Researcher: The target is a DUF1850 domain-containing protein from Rhodobacterales, possibly just one domain of it, and the binder is a 68-residue minibinder.

Target sequence: MGSNTHKFGTWRLAFLAGLLLLPYAAVSEPAVDNLCIYQGYSDTVLAKYSPDRSGVFSLSFVHSVSLTPVVDVYEIRPAGIHQVAEIFEAHGAGLPSFDGDVGETGWRFENGKFIVEMDREFQRIQLRIQREYLNTLHIAEQKIILADFEAKSIGLQICRK

Starting design: MQELAIEILKMILKYLKEMEDKDNFHPDENLLASGKKVAKSIDKDTEEAKEVVKEFEEIYNKFREKEQ

Structure prediction before any mutation:
């Protein structure tokens, strides 16, 4: 009779331990602010995008002569937008086939790309739009051709919902 | 590797020169920042290294003057 109650007590202890672990697993996703596109230097909103939880977005352009994209990588952070890399495609003979890190410089070569690492803070990114450069925003697996806003220039800035 | 740094800087120079040659170019501060960082990593031990760094410094100053 009392031994059966002890079995139930053991089950309750395991259940409570499981509950304690569940709250840790239920820690909410970090909230990341939105990215707004403004017309020129104004506060007129052209679009608003929700980043994924990484807070990463990129801006690319393709120079018509080279047809090689240049990609600027940014992170949305509480204090502003931080450029964390600029990436160039590597084409041509004589380039190394291995990944390389040039120590104190913060740049590397990886998978046919030159990656210059940095940390440059912006409150607002001001971008001239030219259709021939194919200025493109990449955010949360979306691809936005910025010339389609039909604005000569835009601003990118953190905004709230 | 010094050879790799020289190749990166040559690529950045190619983009900056192509932008400079157009009437409506607008210098990208990101390209200039990247080039400055790479140029600092280059040892000027060869004539090739000296020339590429010199070329970058010249175009960097041209873009900075237009920004002012």
């Amino acid at each position: 009779m009392g031994s059966n109650t002890h079995k139930f007590g053991t089950w309750r202890l395991a259940f409570l331990a499981g509950l304690l672990l569940l709250p840790y697993a239920a820690v909410s996703e970090p909230a990341v602010d939105n990215l707004c596109i403004y017309q020129g230097y104004s506060d007129t909103v052209l679009a608003k995008y929700s980043p994924d939880r990484s807070g990463v977005f990129s801006l690319s352009f393709v120079h018509s002569v080279s047809l090689t994209p240049v990609v600027d990588v940014y992170e949305i952070r509480p204090a502003g937008i931080h450029q964390v890399a600029e990436i160039f495609e590597a084409h041509g003979a004589g380039l190394p086939s291995f990944d390389g890190d040039v120590g104190e410089t913060g740049w590397r070569f990886e998978n046919g790309k030159f990656i210059v690492e940095m940390d440059r803070e912006f409150q607002r990114i001001q971008l001239r739009i030219q259709r021939e450069y194919l200025n493109t925003l990449h955010i949360a697996e979306q691809k936005i051709i910025l010339a389609d806003f039909e604005a000569k220039s835009i601003g990118l800035q953190i905004c709230r919902k | 590797m010094q050879e790799l740094a020289i190749e990166i800087l040559k690529m950045i120079l190619k983009y900056l020169k192509e932008m400079e040659d157009k009437d409506n170019f607008h210098p990208d501060e990101n390209l200039l920042a990247s080039g400055k960082k790479v140029a600092k990593s280059i040892d000027k031990d060869t004539e090739e290294a000296k020339e590429v760094v010199k070329e970058f410094e010249e175009i960097y100053n041209k873009f900075r003057e237009k920004e002012q």

How does the binder sit?

Modeller: It lays two helices against a surface made mostly of strands and loops. On the first helix, L4, A5, I8, M11 and I12 cover an aromatic patch that includes the target's F88, W107 and F114, while Y15 and E18 reach the target's H63. The second helix is more polar: N30 hydrogen-bonds to the target's D72, Y74 and R120, S34 to its E86, and S41 to its W107. Every structure here is computed, and every gain, loss or tie is an estimate too, with nothing measured.

Researcher: With that design as the reference, is K37S/V38W beneficial, detrimental or neutral?

Modeller: Strongly detrimental, in the prediction. The binder's K37 lies against the target's V116 and hydrogen-bonds to the backbone of E117, while V38 only grazes W107 and V116. The variant has no reliable placement. Serine may be too short or tryptophan too bulky, but this round cannot separate them.

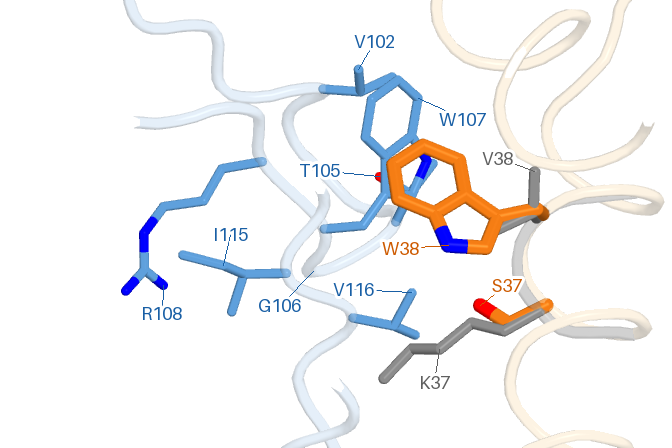
Close-up of K37S/V38W near the target's W107 and V116, with old side chains in gray, new ones in orange and target residues in blue. In every panel, a dashed line is a polar contact in that particular model; the discussion ignores those that don't recur across predictions.

Researcher: Does the L31V/K37H variant lose affinity for the target?

Modeller: Yes, predicted affinity falls sharply. The binder's L31 rests on the target's F88, and valine would have less reach. Histidine likewise may not stretch to the E117 backbone as lysine does. With no trustworthy pose for the variant, either change could be responsible.

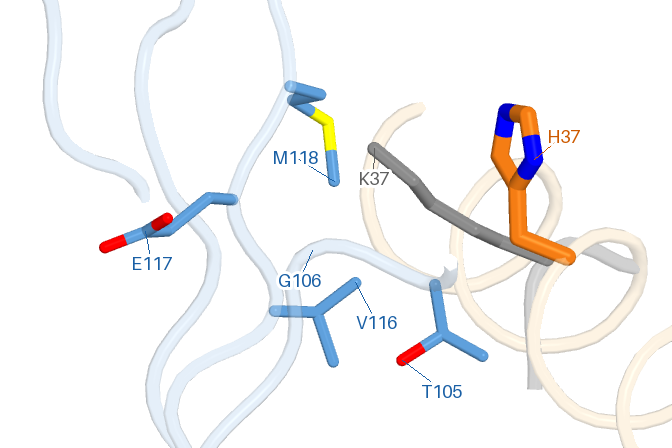
Close-up of K37H with the target's V116, E117 and M118.

Researcher: What does A33I/S34G do to binding?

Modeller: It greatly weakens modelled binding, leaving the binder's position uncertain. In the reference, A33 sits against the target's R120, and S34 bonds to E86 while touching F88 and V116. Glycine gives up that hydroxyl and tends to loosen a helix, and isoleucine could crowd the arginine. Both are plausible causes.

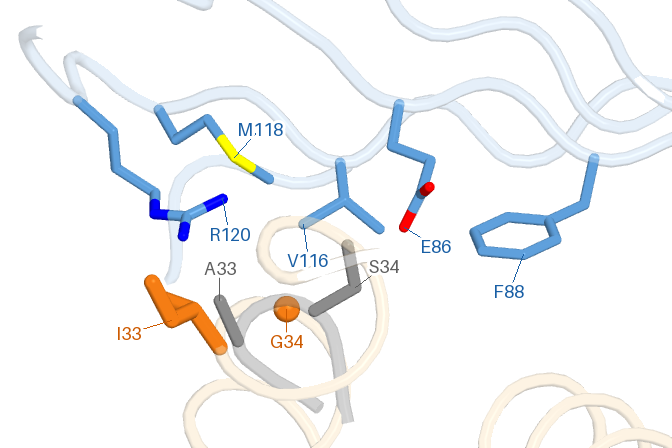
Close-up of A33I/S34G with the target's E86, F88, V116 and R120.

Researcher: Does I8L favour binding or disfavour it?

Modeller: The prediction favours it. Isoleucine at this first-helix position touches the target's W107 and F114; leucine keeps both and adds F88. Branching one carbon farther from the backbone probably lets it fit the aromatic patch better. Elsewhere, the binder's H26 gains a hydrogen bond to the target's Y74, and the backbone of its D23 gains one to R128. I8L joins the reference.

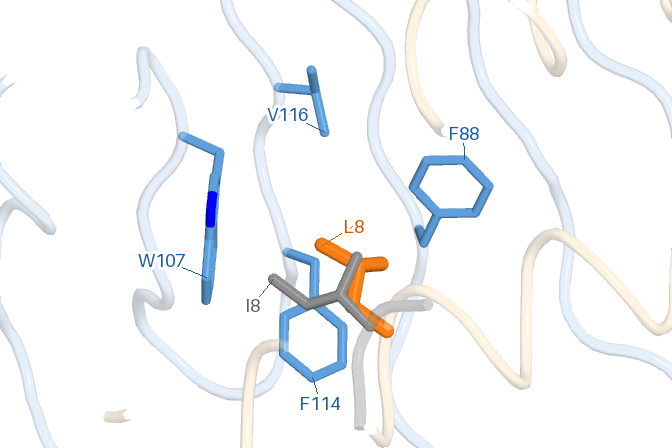
Close-up of I8L with the target's F88, W107, F114 and V116.

Researcher: Which label suits Y15H: beneficial, detrimental or neutral?

Modeller: Detrimental, by a wide computed margin. The binder's Y15 nestles among the target's L67, V70 and F88 and hydrogen-bonds to T68, including its backbone. The histidine variant finds no convincing pose. I infer that a smaller, more polar ring cannot both fill the space and reach those bonding partners.

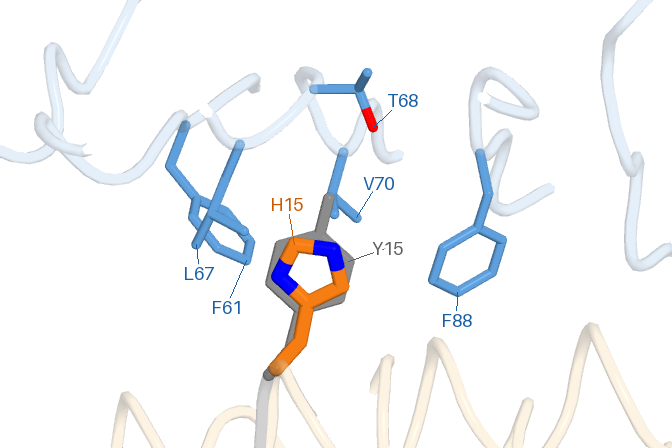
Close-up of Y15H with the target's L67, T68, V70 and F88.

Researcher: Does L4M/V38P cost the binder affinity?

Modeller: Yes, a great deal is predicted to be lost, and no dependable pose emerges. In the reference, L4 meets the target's F98, W107 and F114, and V38 leans on W107. Proline lacks the backbone hydrogen that a helix needs, so it is a natural suspect, though this pair alone cannot establish that.

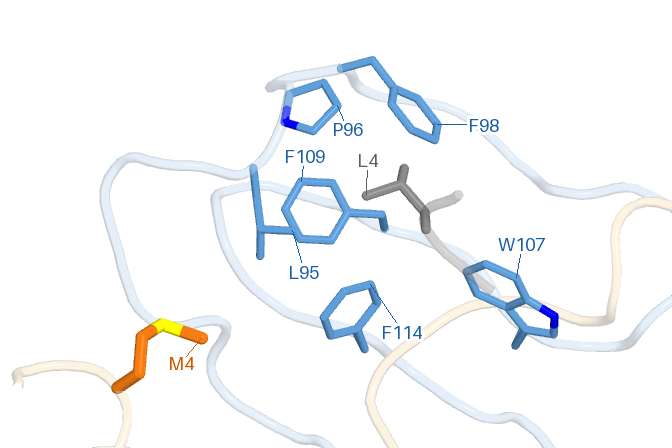
Close-up of L4M with the target's F98, W107, F109 and F114.

Researcher: What does L4M do by itself?

Modeller: Nothing notable; predicted binding holds steady. Methionine keeps the target's F98 and F114, gives up W107, and picks up L95, P96 and F109. The flexible chain seems to trade one fit for an equivalent one. That points to V38P as the likely problem in the previous round. The reference keeps L4.

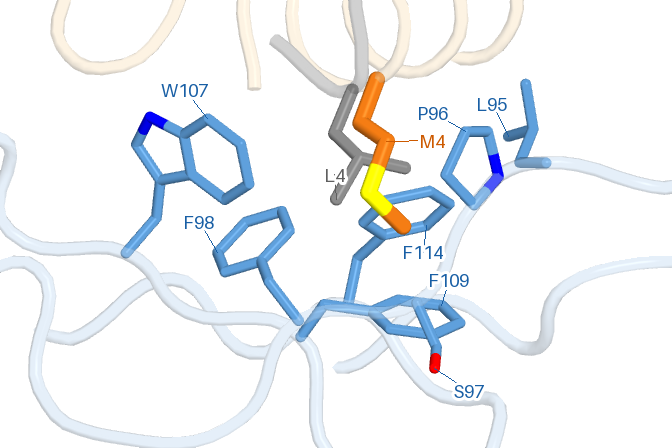
Close-up of L4M with the target's L95, P96, F98, F109 and F114.

Researcher: Is binding favoured or disfavoured by Y15K/K37E?

Modeller: Heavily disfavoured in the model, which cannot settle on a placement. Lysine removes the binder's aromatic ring from beside the target's L67, V70 and F88. Glutamate at 37 brings a negative charge near E117 and cannot donate the hydrogen bond to its backbone. The Y15H result suggests that losing tyrosine could be enough, but the share of each change is unknown.

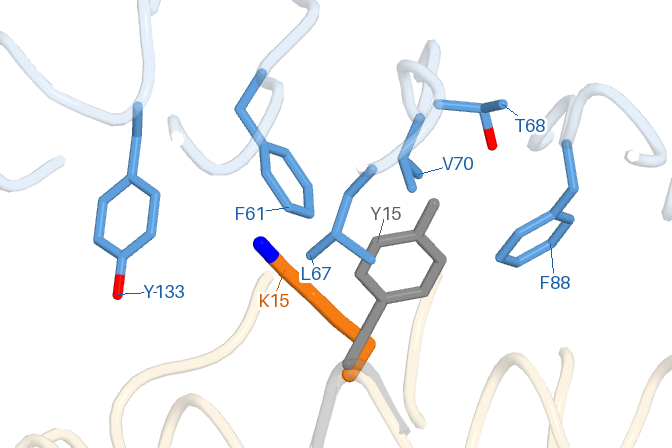
Close-up of Y15K with the target's L67, T68, V70 and F88.

Researcher: Would you call H26W beneficial, detrimental or neutral?

Modeller: Severely detrimental, as computed. On the binder's second helix, H26 hydrogen-bonds to the target's Y74 and fits against I125 and L127. The tryptophan variant cannot be placed with confidence. Its larger ring system may be unable to fit there while preserving that bond.

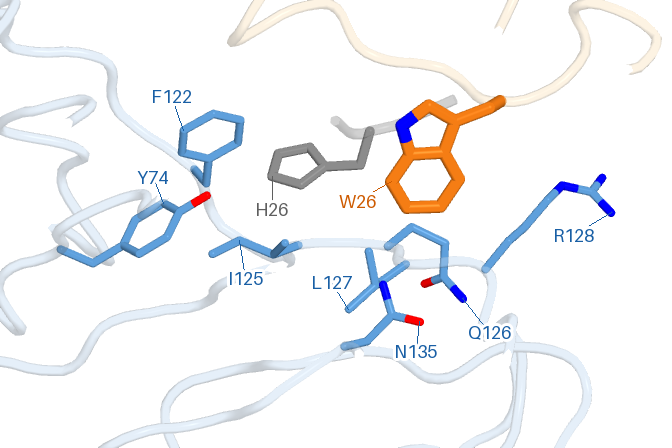
Close-up of H26W with the target's Y74, I125 and L127.

Researcher: Does the L4Q variant lose affinity?

Modeller: No, it gains predicted affinity. Glutamine keeps leucine's contacts with the target's F98, W107 and F114 and adds F109. The binder's E7 also comes to rest on F114, and its Y15 loses one hydrogen bond to T68 while gaining one to the backbone of H63. Methionine reaches F109 without any benefit, so that contact alone is an unlikely explanation. Perhaps a polar tip suits this edge of the patch. L4Q is carried forward alongside I8L.

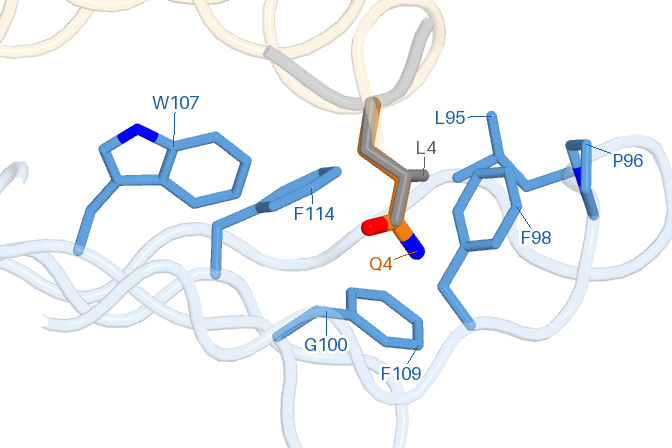
Close-up of L4Q with the target's F98, W107, F109 and F114.

Researcher: What effect does E7M have on binding?

Modeller: It is expected to weaken binding drastically. The binder's E7 lies on the target's F114, and the methionine variant has no credible pose. That contact does not explain the loss, since methionine usually sits well on aromatic rings. Glutamate's polar end may matter.

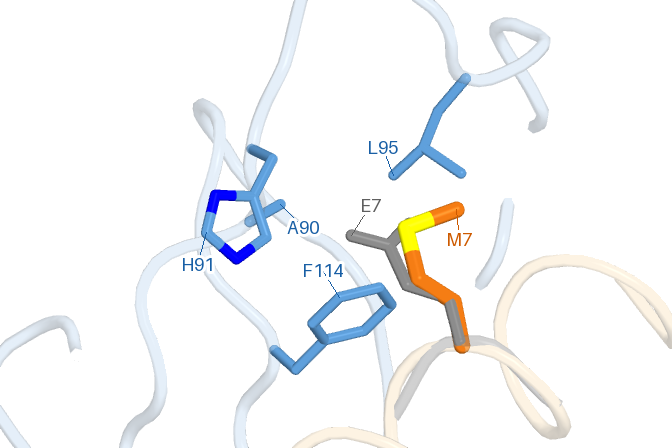
Close-up of E7M with the target's H91, L95 and F114.

Researcher: Does I12F work for binding or against it?

Modeller: Strongly against it, the prediction says. The binder's I12 sits on the target's F88, but the variant adopts a different pose, with F12 on W107 and F114. The ring is probably too large for the original fit, so these contacts reflect a displaced binder.

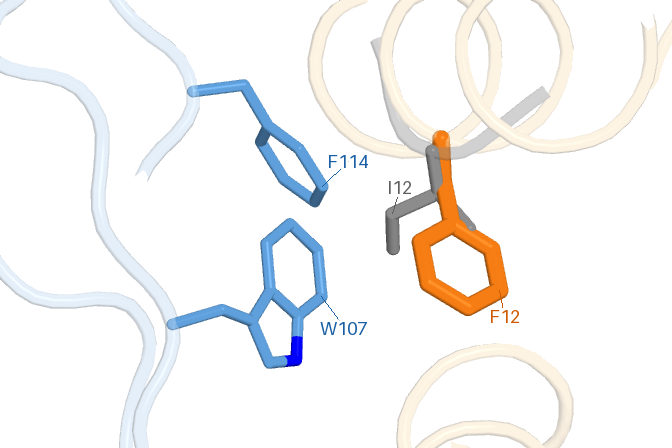
Close-up of I12F with the target's W107 and F114.

Researcher: How would you label K14A/P27M: beneficial, detrimental or neutral?

Modeller: Beneficial, in the model. The binder's K14 lies against the target's L67, which alanine only brushes. At 27, methionine touches the same target residues as proline, F61 and L127, and the backbone bond from the binder's D23 to R128 disappears. The contacts offer no clear explanation. Alanine favours helices and methionine may mould better to that hydrophobic spot, but neither can be credited alone. Both enter the reference.

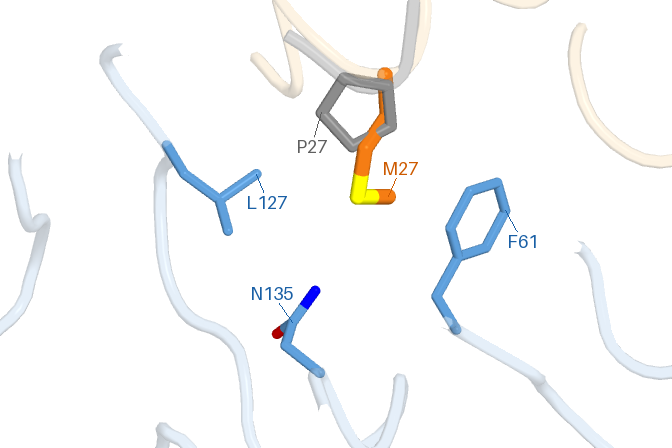
Close-up of P27M with the target's F61, L127 and N135.

Researcher: Is any affinity lost with N24Q?

Modeller: No, computed affinity is preserved. In the loop between the binder's helices, N24 hydrogen-bonds to the target's Q130, whereas the longer glutamine leans on Y133. The binder's M19 also loses touch with F61, and the backbone of K22 loses its bond to R128. The loop apparently tolerates some rearrangement. The reference retains N24.

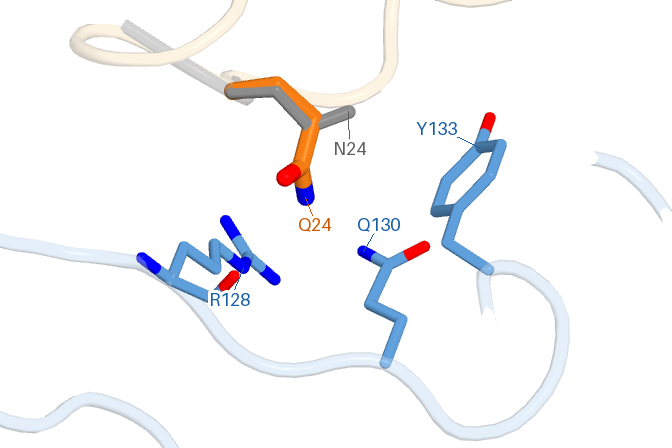
Close-up of N24Q with the target's R128, Q130 and Y133.

Researcher: What happens to binding with M19L?

Modeller: It weakens in the prediction. The binder's M19, late in the first helix, spans the target's F61 and Y133, while leucine reaches only Y133. The binder's Y15 and E18 also lose contact with L67, and its M11 with E89. N24Q loses the F61 contact without penalty, so the wider loosening along the helix may be what counts. M19 stays.

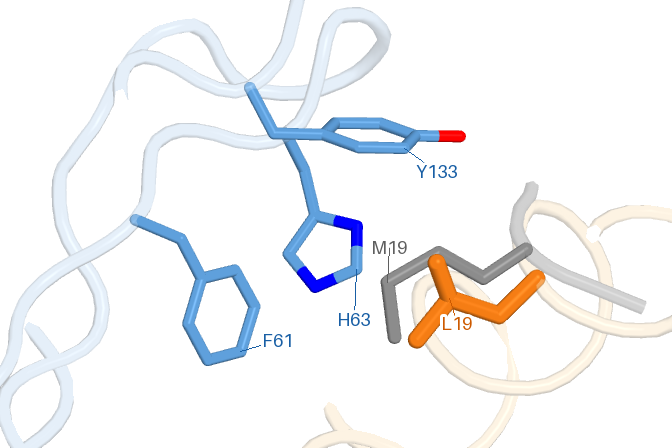
Close-up of M19L with the target's F61, H63 and Y133.

Researcher: Does M1S favour binding or disfavour it?

Modeller: Neither, it seems from the model. The binder's M1 rests on the target's F98, while serine merely skims V102 and W107. A chain end is often mobile, which may be why that contact is dispensable. The reference is unchanged.

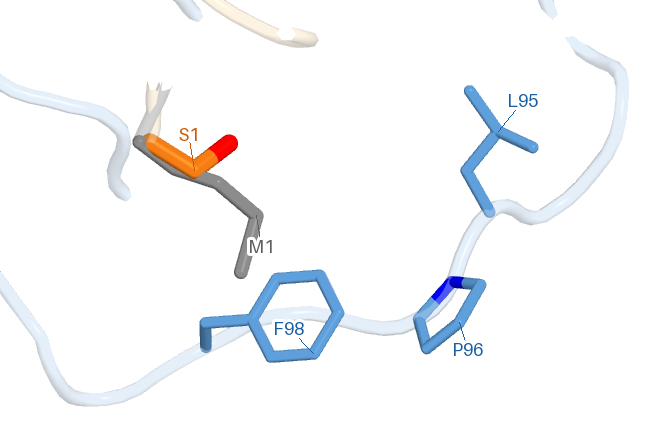
Close-up of M1S with the target's L95, P96 and F98.

Researcher: Which design comes out best overall?

Modeller: The one carrying L4Q/I8L/K14A/P27M. It is predicted to bind far better than the start, with a confidently modelled interface.

Its sequence is: MQEQAIELLKMILAYLKEMEDKDNFHMDENLLASGKKVAKSIDKDTEEAKEVVKEFEEIYNKFREKEQ

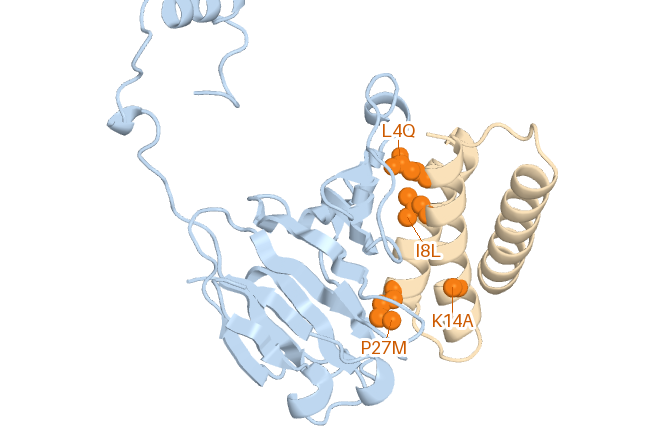
The whole final complex, with the target in pale blue, the binder in pale orange and side chains that differ from the start as orange spheres.

Researcher: So what does this target want from a binder?

Modeller: The predictions favour closely fitted, medium-sized hydrophobic side chains over its F88, W107 and F114, supplied by the binder's L8, M11 and I12. Beside them they favour long polar residues. In the best design, the binder's Q4 and E7 lie on aromatic rings while hydrogen-bonding to the backbones of the target's P96 and H91, respectively, which may explain why methionine matches neither.

Farther along, they favour tyrosine at binder position 15, combining packing with bonds to the target's H63 and T68 backbones, flexible methionine at 19, and compact histidine at 26 for the target's Y74. A14 and M27 are supported only as a pair. The binder's N30, S34, K37 and S41 provide the second helix's other hydrogen bonds, though none is tested alone. Position 1 accepts a small polar residue, and 24 a longer amide.

The predictions argue against bulkier rings at 12 or 26, shrinking the ring at 15, leucine at 19, removing the polar end at 7 and, by inference, proline within the second helix at 38.